A serine at the tip of a helix, flanked by an aspartate and a leucine, is the landmark of this binding site. The target is a carrier domain-containing protein from Actinomadura, and the binder is a nanobody.

Target sequence: MSNAELGTADEFLTEMEDIYADLKQVRRSIRLGDVIAKDLGVDSLDALEMLVVLENTYGVTLVGNPQVAAVETVGDLHTLLGALTGARA

Starting nanobody: QVQLVESGGGLVQAGGSLRLSCAASESISSLLAMGWFRQAPGPEREFVATITIENGSTYYRNSVKGRFTISRDNAKNTVYLQMNNMKPEDTAVYYCAAMSPGETSLSLGPDYWGQGTQVTVSS

This is the structural model for those sequences.
């Protein structure tokens, strides 16, 4: 089974809204500038689940990847995923 | 400083089962999660399974869902990976890892790694 391709920032925001809804059981709009921990209220357990979902979707290494420590915003996460999916190709 | 010791690796035929254990040298009660990663020939260790310590939630790499089960025994500071219906592509060195909470919610690096145990699935 092929890994999904990372989409545009707008497509990624839609995917993040779906992940967030599954994670928090509420739906909200998400913006690239949202700080994941602070603005979205993602705690360590939420983050673990979120990273596993993204890792499974794109076929990249996120859980245990030290580059994840530099991610603060949703935009940072999209940028990191772009780098990781590009490098694996 | 926590030391992790894996055991249970070995050779198994396709369709067979193995159970890995990872014993921690100290209490795991302050950890976020413990889990398993694996490395076949190649540069990266891939995530396999993790279990959170506080509430016991489990997460799996898609390719192992339904075949592998992670569990824990907090009294023994040990996690287990039950691997059923094994396939040749499961062949790898399996590493136990422990993850501490970071200063932010996204600082999810394993802080501790075991030495690795070889798992080989023959056809």
């Amino acid at each position: 089974m092929s890994n999904a391709e990372l989409g545009t920032a707008d497509e990624f925001l839609t995917e993040m809204e779906d992940i967030y809804a599954d994670l928090k059981q509420v739906r909200r709009s998400i913006r690239l500038g949202d700080v994941i921990a602070k603005d979205l209220g993602v705690d360590s357990l939420d983050a673990l689940e979120m990273l596993v979902v993204l890792e499974n979707t794109y076929g990249v290494t996120l859980v245990g990847n030290p580059q994840v420590a530099a991610v603060e915003t949703v935009g940072d996460l999209h940028t990191l995923l772009g780098a990781l999916t590009g490098a694996r190709a | 400083q926590v030391q992790l010791v894996e055991s249970g690796g070995g050779l198994v035929q396709a369709g067979g089962s193995l159970r890995l254990s990872c014993a921690a040298s100290e209490s795991i009660s302050s950890l976020l999660a413990m889990g398993w990663f694996r490395q076949a020939p190649g540069p990266e260790r891939e995530f396999v399974a993790t279990i959170t310590i506080e509430n016991g939630s489990t997460y799996y790499r898609n390719s192992v869902k339904g075949r592998f089960t992670i569990s824990r025994d907090n009294a023994k500071n040990t996690v287990y990976l039950q691997m059923n219906n094994m396939k040749p592509e499961d062949t790898a060195v399996y590493y136990c890892a422990a993850m501490s909470p970071g200063e932010t919610s996204l600082s999810l690096g394993p802080d501790y790694w075991g030495q690795g145990t070889q798992v080989t699935v023959s056809s």

Every structure and binding outcome here is computed rather than measured. Numbering runs sequentially along each chain, with no antibody scheme.

That serine, target Ser44, begins a largely hydrophobic helix. The binder's CDR1 and CDR2 loops lie against it, CDR3 reaches between it and target Ile36 and Val71, and the framework meets target Val52, Asn56 and Val63. All mutations are in the binder, each made on the current lead, the best design so far.

The first variant is Thr104Asn, at a CDR3 threonine that grazes target Ser44. Given this mutation, the binder is predicted to bind better, so it becomes the current lead. Asn104 only brushes target Ala37, Ala69 and Val71, contacts too faint to explain the gain.

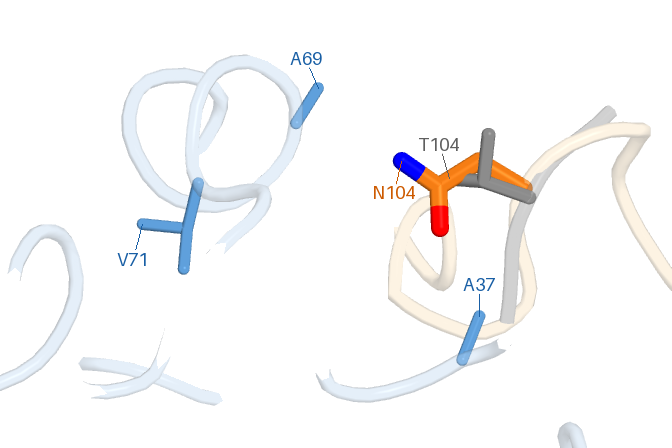
Thr104Asn, with the old side chain in gray, the new one in orange, and target Ala37, Ala69 and Val71 in blue. Dashes in these pictures mark polar contacts in a single prediction; the text follows the consensus of the predictions, so the two can differ.

Thr52Trp+Pro101Leu replaces a CDR2 threonine resting on target Leu45 and a CDR3 proline skimming Ser44. What the pair produces is much weaker predicted binding. Trp52 covers target Ser44, Leu45 and Leu48, while Leu101 finds no lasting partner. Binder Leu32 loses its hold on the helix, suggesting that the tryptophan crowds it out.

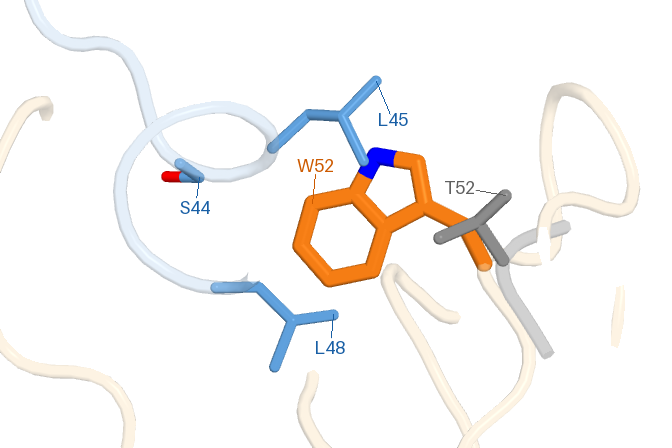
Thr52Trp beside target Ser44, Leu45 and Leu48.

Ser105Tyr changes a CDR3 serine that hydrogen-bonds to the backbone of target Val42 and sits against Asp43. Computationally, this variant binds far less favorably than the current lead. Tyr105 contacts target Ile36, Ala37, Val42 and Ala47 and bonds to the Ala37 backbone. Despite those contacts, the ring may be too bulky for the loop to sit well.

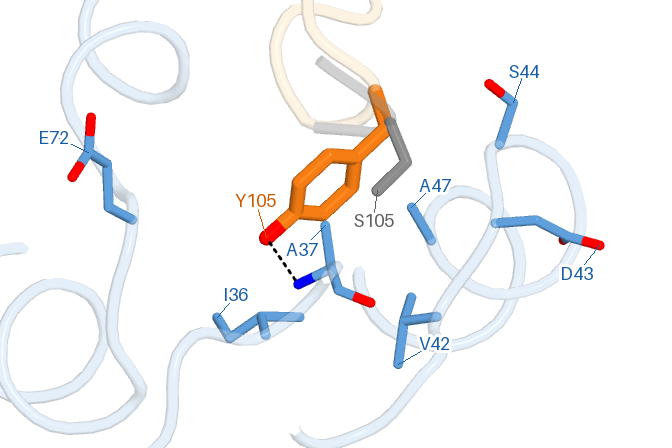
Ser105Tyr among target Ile36, Ala37, Val42, Asp43 and Ala47.

Ile53Leu alters a CDR2 residue with no stable target contact. Its predicted consequence for complex formation is a loss. Leu53 makes no lasting contact either, so the interface offers no clear explanation.

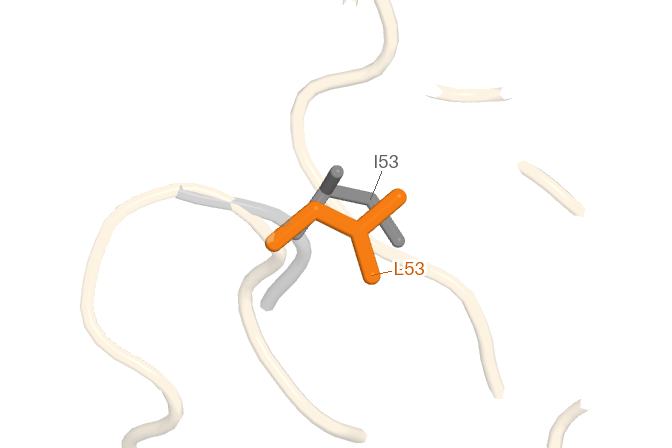
Ile53Leu, with no target residue near enough to show.

Ser105Tyr+Leu108Ser changes the serine beside target Val42 and Asp43, along with a CDR3 leucine lying on Ser44, Ala47 and Leu48. With both, the binder is expected to bind far worse. Ser108 lets go, and Tyr105 now sits by target Ser44, Leu51 and Val63, bonding to the Gly64 backbone. Losing a hydrophobic anchor probably lets the loop rearrange, though the tyrosine alone is already costly.

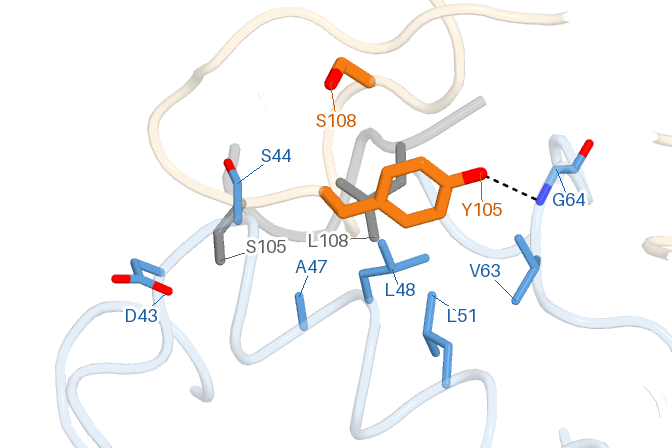
Ser105Tyr+Leu108Ser with target Ser44, Ala47, Leu48, Leu51, Val63 and Gly64.

Ser57Arg+Gly109Val replaces a CDR2 serine without a steady partner and a CDR3 glycine that just reaches target Gly64. The result is tighter modelled binding, and both mutations carry forward. Val109 settles on target Gly64 and Pro66, while Arg57 grazes Glu49. Added nonpolar contact and charge attraction could each help, but this variant cannot separate them.

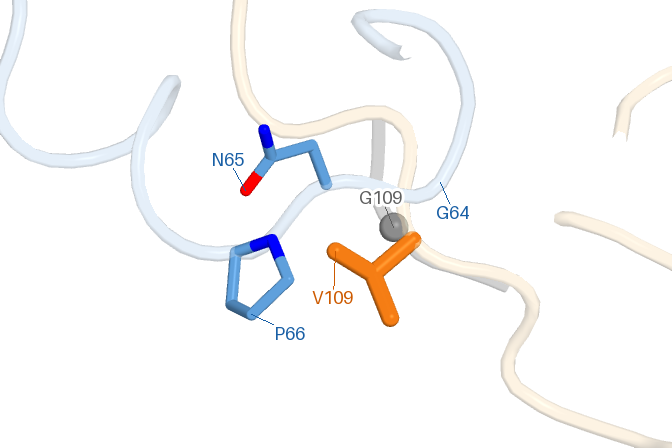
Gly109Val next to target Gly64, Asn65 and Pro66.

In Ser105Pro+Ser107Asp, the first serine bonds to target Val42 and touches Asp43 and Ser44, while the second rests on Ala69. In the computation, this variant compares favorably with the current lead and replaces it. Pro105 lies against target Ala37 and Asp43, and Asp107 stays on Ala69. The Val42 bond disappears, as does a backbone bond between binder Leu108 and target Gly64. Proline may compensate by stiffening CDR3, although the aspartate could contribute too.

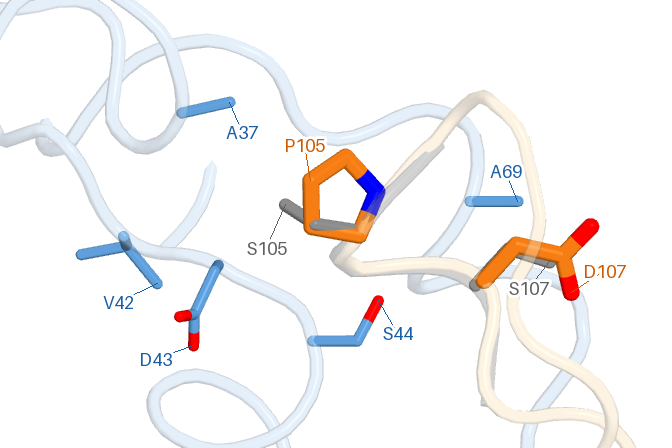
Ser105Pro+Ser107Asp with target Ala37, Val42, Asp43, Ser44 and Ala69.

Leu32Phe+Leu106Phe swaps a CDR1 leucine on target Ser44 and Leu45 and a CDR3 leucine on Ile36 and Val71. The predicted effect on the complex is a loss. Phe32 adds target Leu48, while Phe106 trades Val71 for Ala47, Met50, Leu51 and Val68. Binder Tyr59 loses a hydrogen bond to target Glu49, hinting that the larger rings disturb the surrounding fit.

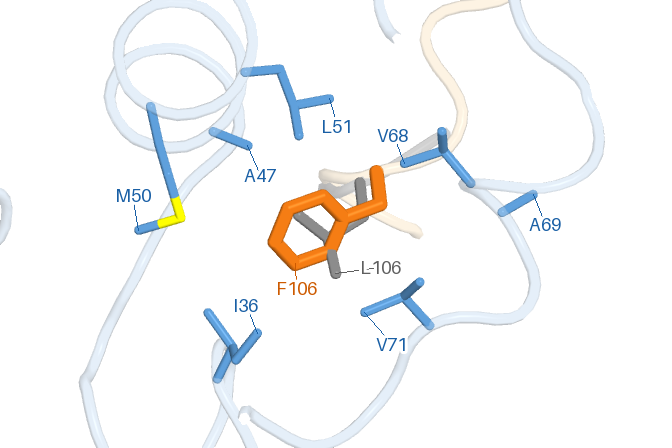
Leu106Phe among target Ile36, Ala47, Met50, Leu51, Val68 and Val71.

Asn104Phe+Leu106Val changes an asparagine that by now bonds to the backbone of target Ala69, plus the leucine on Ile36 and Val71. If the binder takes both, it is predicted to bind much worse. Phe104 takes over target Ile36 and Val71, Val106 merely brushes Ala69, and binder Pro105 moves to target Val68 and Ala69. The loop appears to slip out of register.

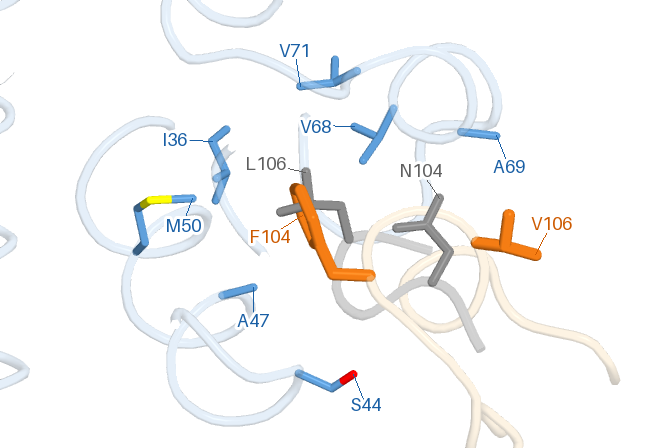
Asn104Phe+Leu106Val with target Ile36, Ala47, Ala69 and Val71.

Leu106Tyr changes only that leucine on target Ile36 and Val71. What it produces is weaker computed binding. Tyr106 keeps both partners, adds target Ala37 and Val68, and bonds to the Ala37 backbone. This hydrophobic patch seems to suit a leucine better than a large ring with a polar tip.

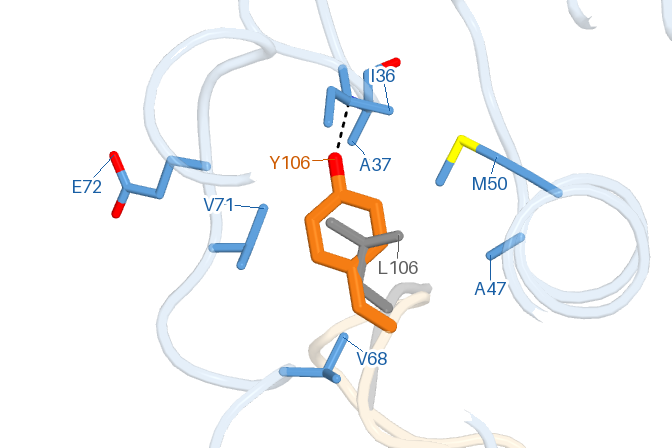
Leu106Tyr among target Ile36, Ala37, Val68 and Val71.

Thr50Val+Tyr59Lys alters two CDR2 residues: a threonine grazing target Leu48, and a tyrosine that spans Leu48, Glu49 and Val52 while bonding to Glu49. Computationally, the pair binds less well than the current lead. Val50 meets target Leu48, but Lys59 keeps only Glu49 and Val52, without the hydrogen bond. A complementary charge is probably a poor substitute for the ring and its hydroxyl.

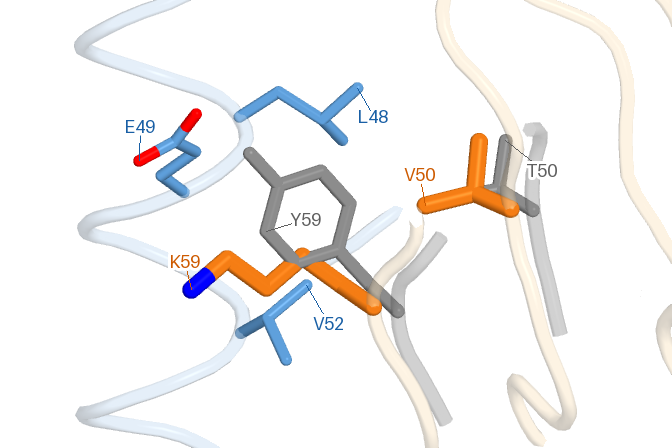
Thr50Val+Tyr59Lys facing target Leu48, Glu49 and Val52.

Arg57Gly+Leu106Phe replaces the arginine skimming target Glu49 and the leucine on Ile36 and Val71. The consequence for binding is a predicted loss. Gly57 has no steady partner, and Phe106 again leaves target Val71 for the area around Met50. The ring may fit poorly, though removing the arginine could also matter.

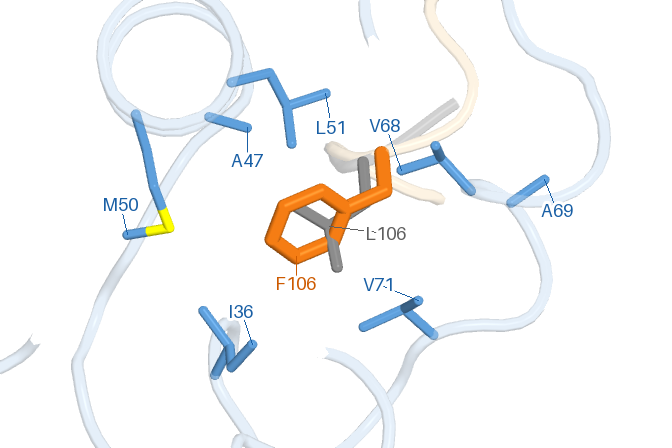
Leu106Phe with target Ile36, Met50, Leu51, Val68 and Val71.

Leu32Phe+Val109Leu enlarges the leucine on target Ser44 and Leu45 and the valine on Pro66. Given these mutations, the binder is expected to bind worse. Phe32 gains target Leu48, and Leu109 gains Gly64. The bond from binder Tyr59 to target Glu49 vanishes in both Phe32 variants, which casts suspicion on that ring without isolating it.

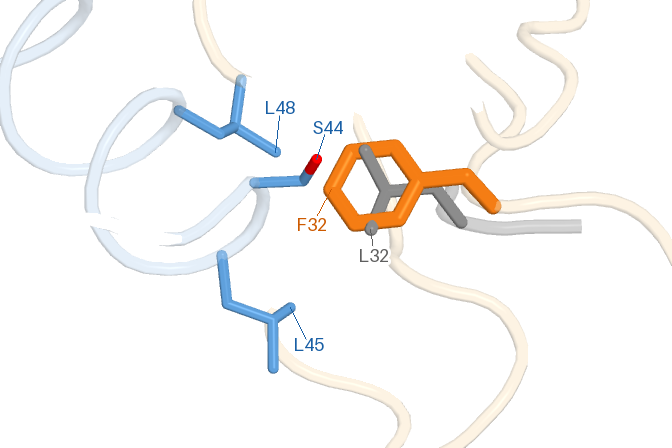
Leu32Phe beside target Ser44, Leu45 and Leu48.

Leu108Met changes the leucine lying across target Ala47, Leu48 and Leu51. It yields essentially unaltered predicted binding, so the current lead stays. Met108 keeps those partners, adds target Ser44 and Val63, and restores the backbone bond to Gly64. Another hydrophobic side chain of similar size apparently does the same job.

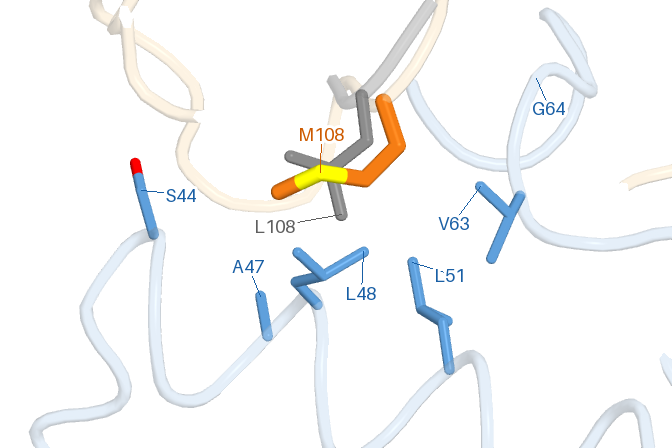
Leu108Met with target Ser44, Ala47, Leu48, Leu51, Val63 and Gly64.

Thr50Ile+Pro105Leu replaces the threonine brushing target Leu48 and the proline on Ala37 and Asp43. In the model, this variant binds comparably to the current lead and is not kept. Ile50 rests on target Leu48, and Leu105 on Asp43 and Ser44. Both positions may tolerate aliphatic side chains, or the effects may cancel.

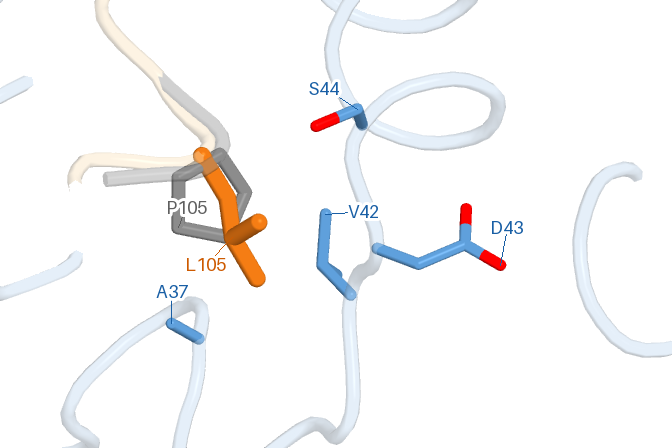
Pro105Leu near target Ala37, Val42, Asp43 and Ser44.

Leu32Ala+Glu54Val changes the leucine on target Ser44 and Leu45 and a CDR2 glutamate that just reaches Leu45. The computed consequence for the complex is a large loss. Neither new residue holds on to the target. Uncovering hydrophobic Leu45 is a plausible cause, though either mutation could contribute.

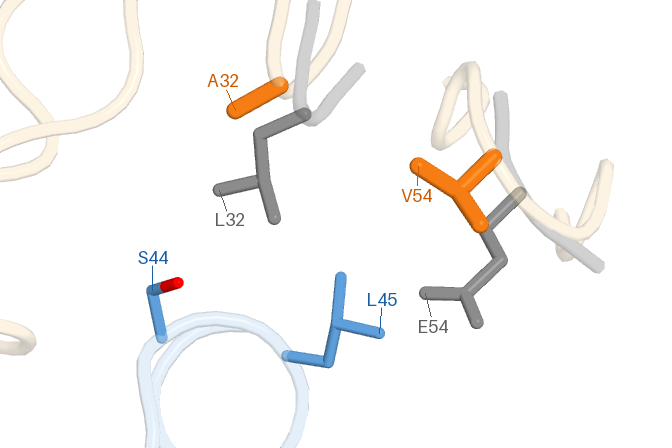
Leu32Ala+Glu54Val with target Ser44 and Leu45.

Met99Val+Val109Asn swaps a CDR3 methionine grazing target Val63 and the valine on Pro66. With this pair, the binder is predicted to bind about the same, and the current lead stands. Val99 falls out of contact, while Asn109 still lies on target Pro66, suggesting that this contact does not require a hydrophobic side chain.

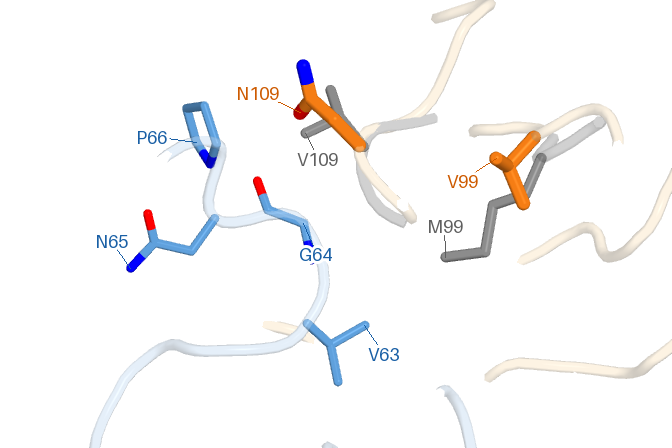
Met99Val+Val109Asn by target Val63, Gly64, Asn65 and Pro66.

The best design overall carries Ser57Arg+Thr104Asn+Ser105Pro+Ser107Asp+Gly109Val. It is predicted to bind far better than the start, with a confidently modelled interface.

Final sequence: QVQLVESGGGLVQAGGSLRLSCAASESISSLLAMGWFRQAPGPEREFVATITIENGRTYYRNSVKGRFTISRDNAKNTVYLQMNNMKPEDTAVYYCAAMSPGENPLDLVPDYWGQGTQVTVSS

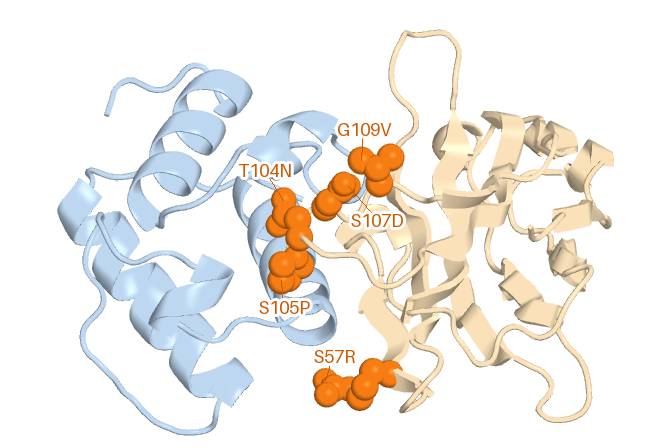
The final complex, with the target in pale blue, the binder in pale orange, and side chains that differ from the start as orange spheres.

For this target, the predictions favor medium-sized hydrophobic side chains at the core: binder Leu32 on target Ser44 and Leu45, Leu106 on target Ile36 and Val71, and leucine or methionine at 108 on target Ala47, Leu48 and Leu51. They also favor keeping binder Tyr59, which offers the helix both a ring and a hydrogen bond. In the unmutated framework, Phe37 and Phe47 cover target Val63, while Tyr60 and Asn62 bond to target Asn56.

The predicted gains lie around that core. Asparagine at binder position 104 helps on its own, while Pro105 with Asp107, and Arg57 with Val109, help as pairs. The models argue against shrinking the core leucines or adding aromatic rings at 32, 52, 104, 105 or 106, though of these changes only the tyrosines at 105 and 106 are tested alone. Those two touch more of the target yet weaken predicted binding, so fit seems to matter more than reach.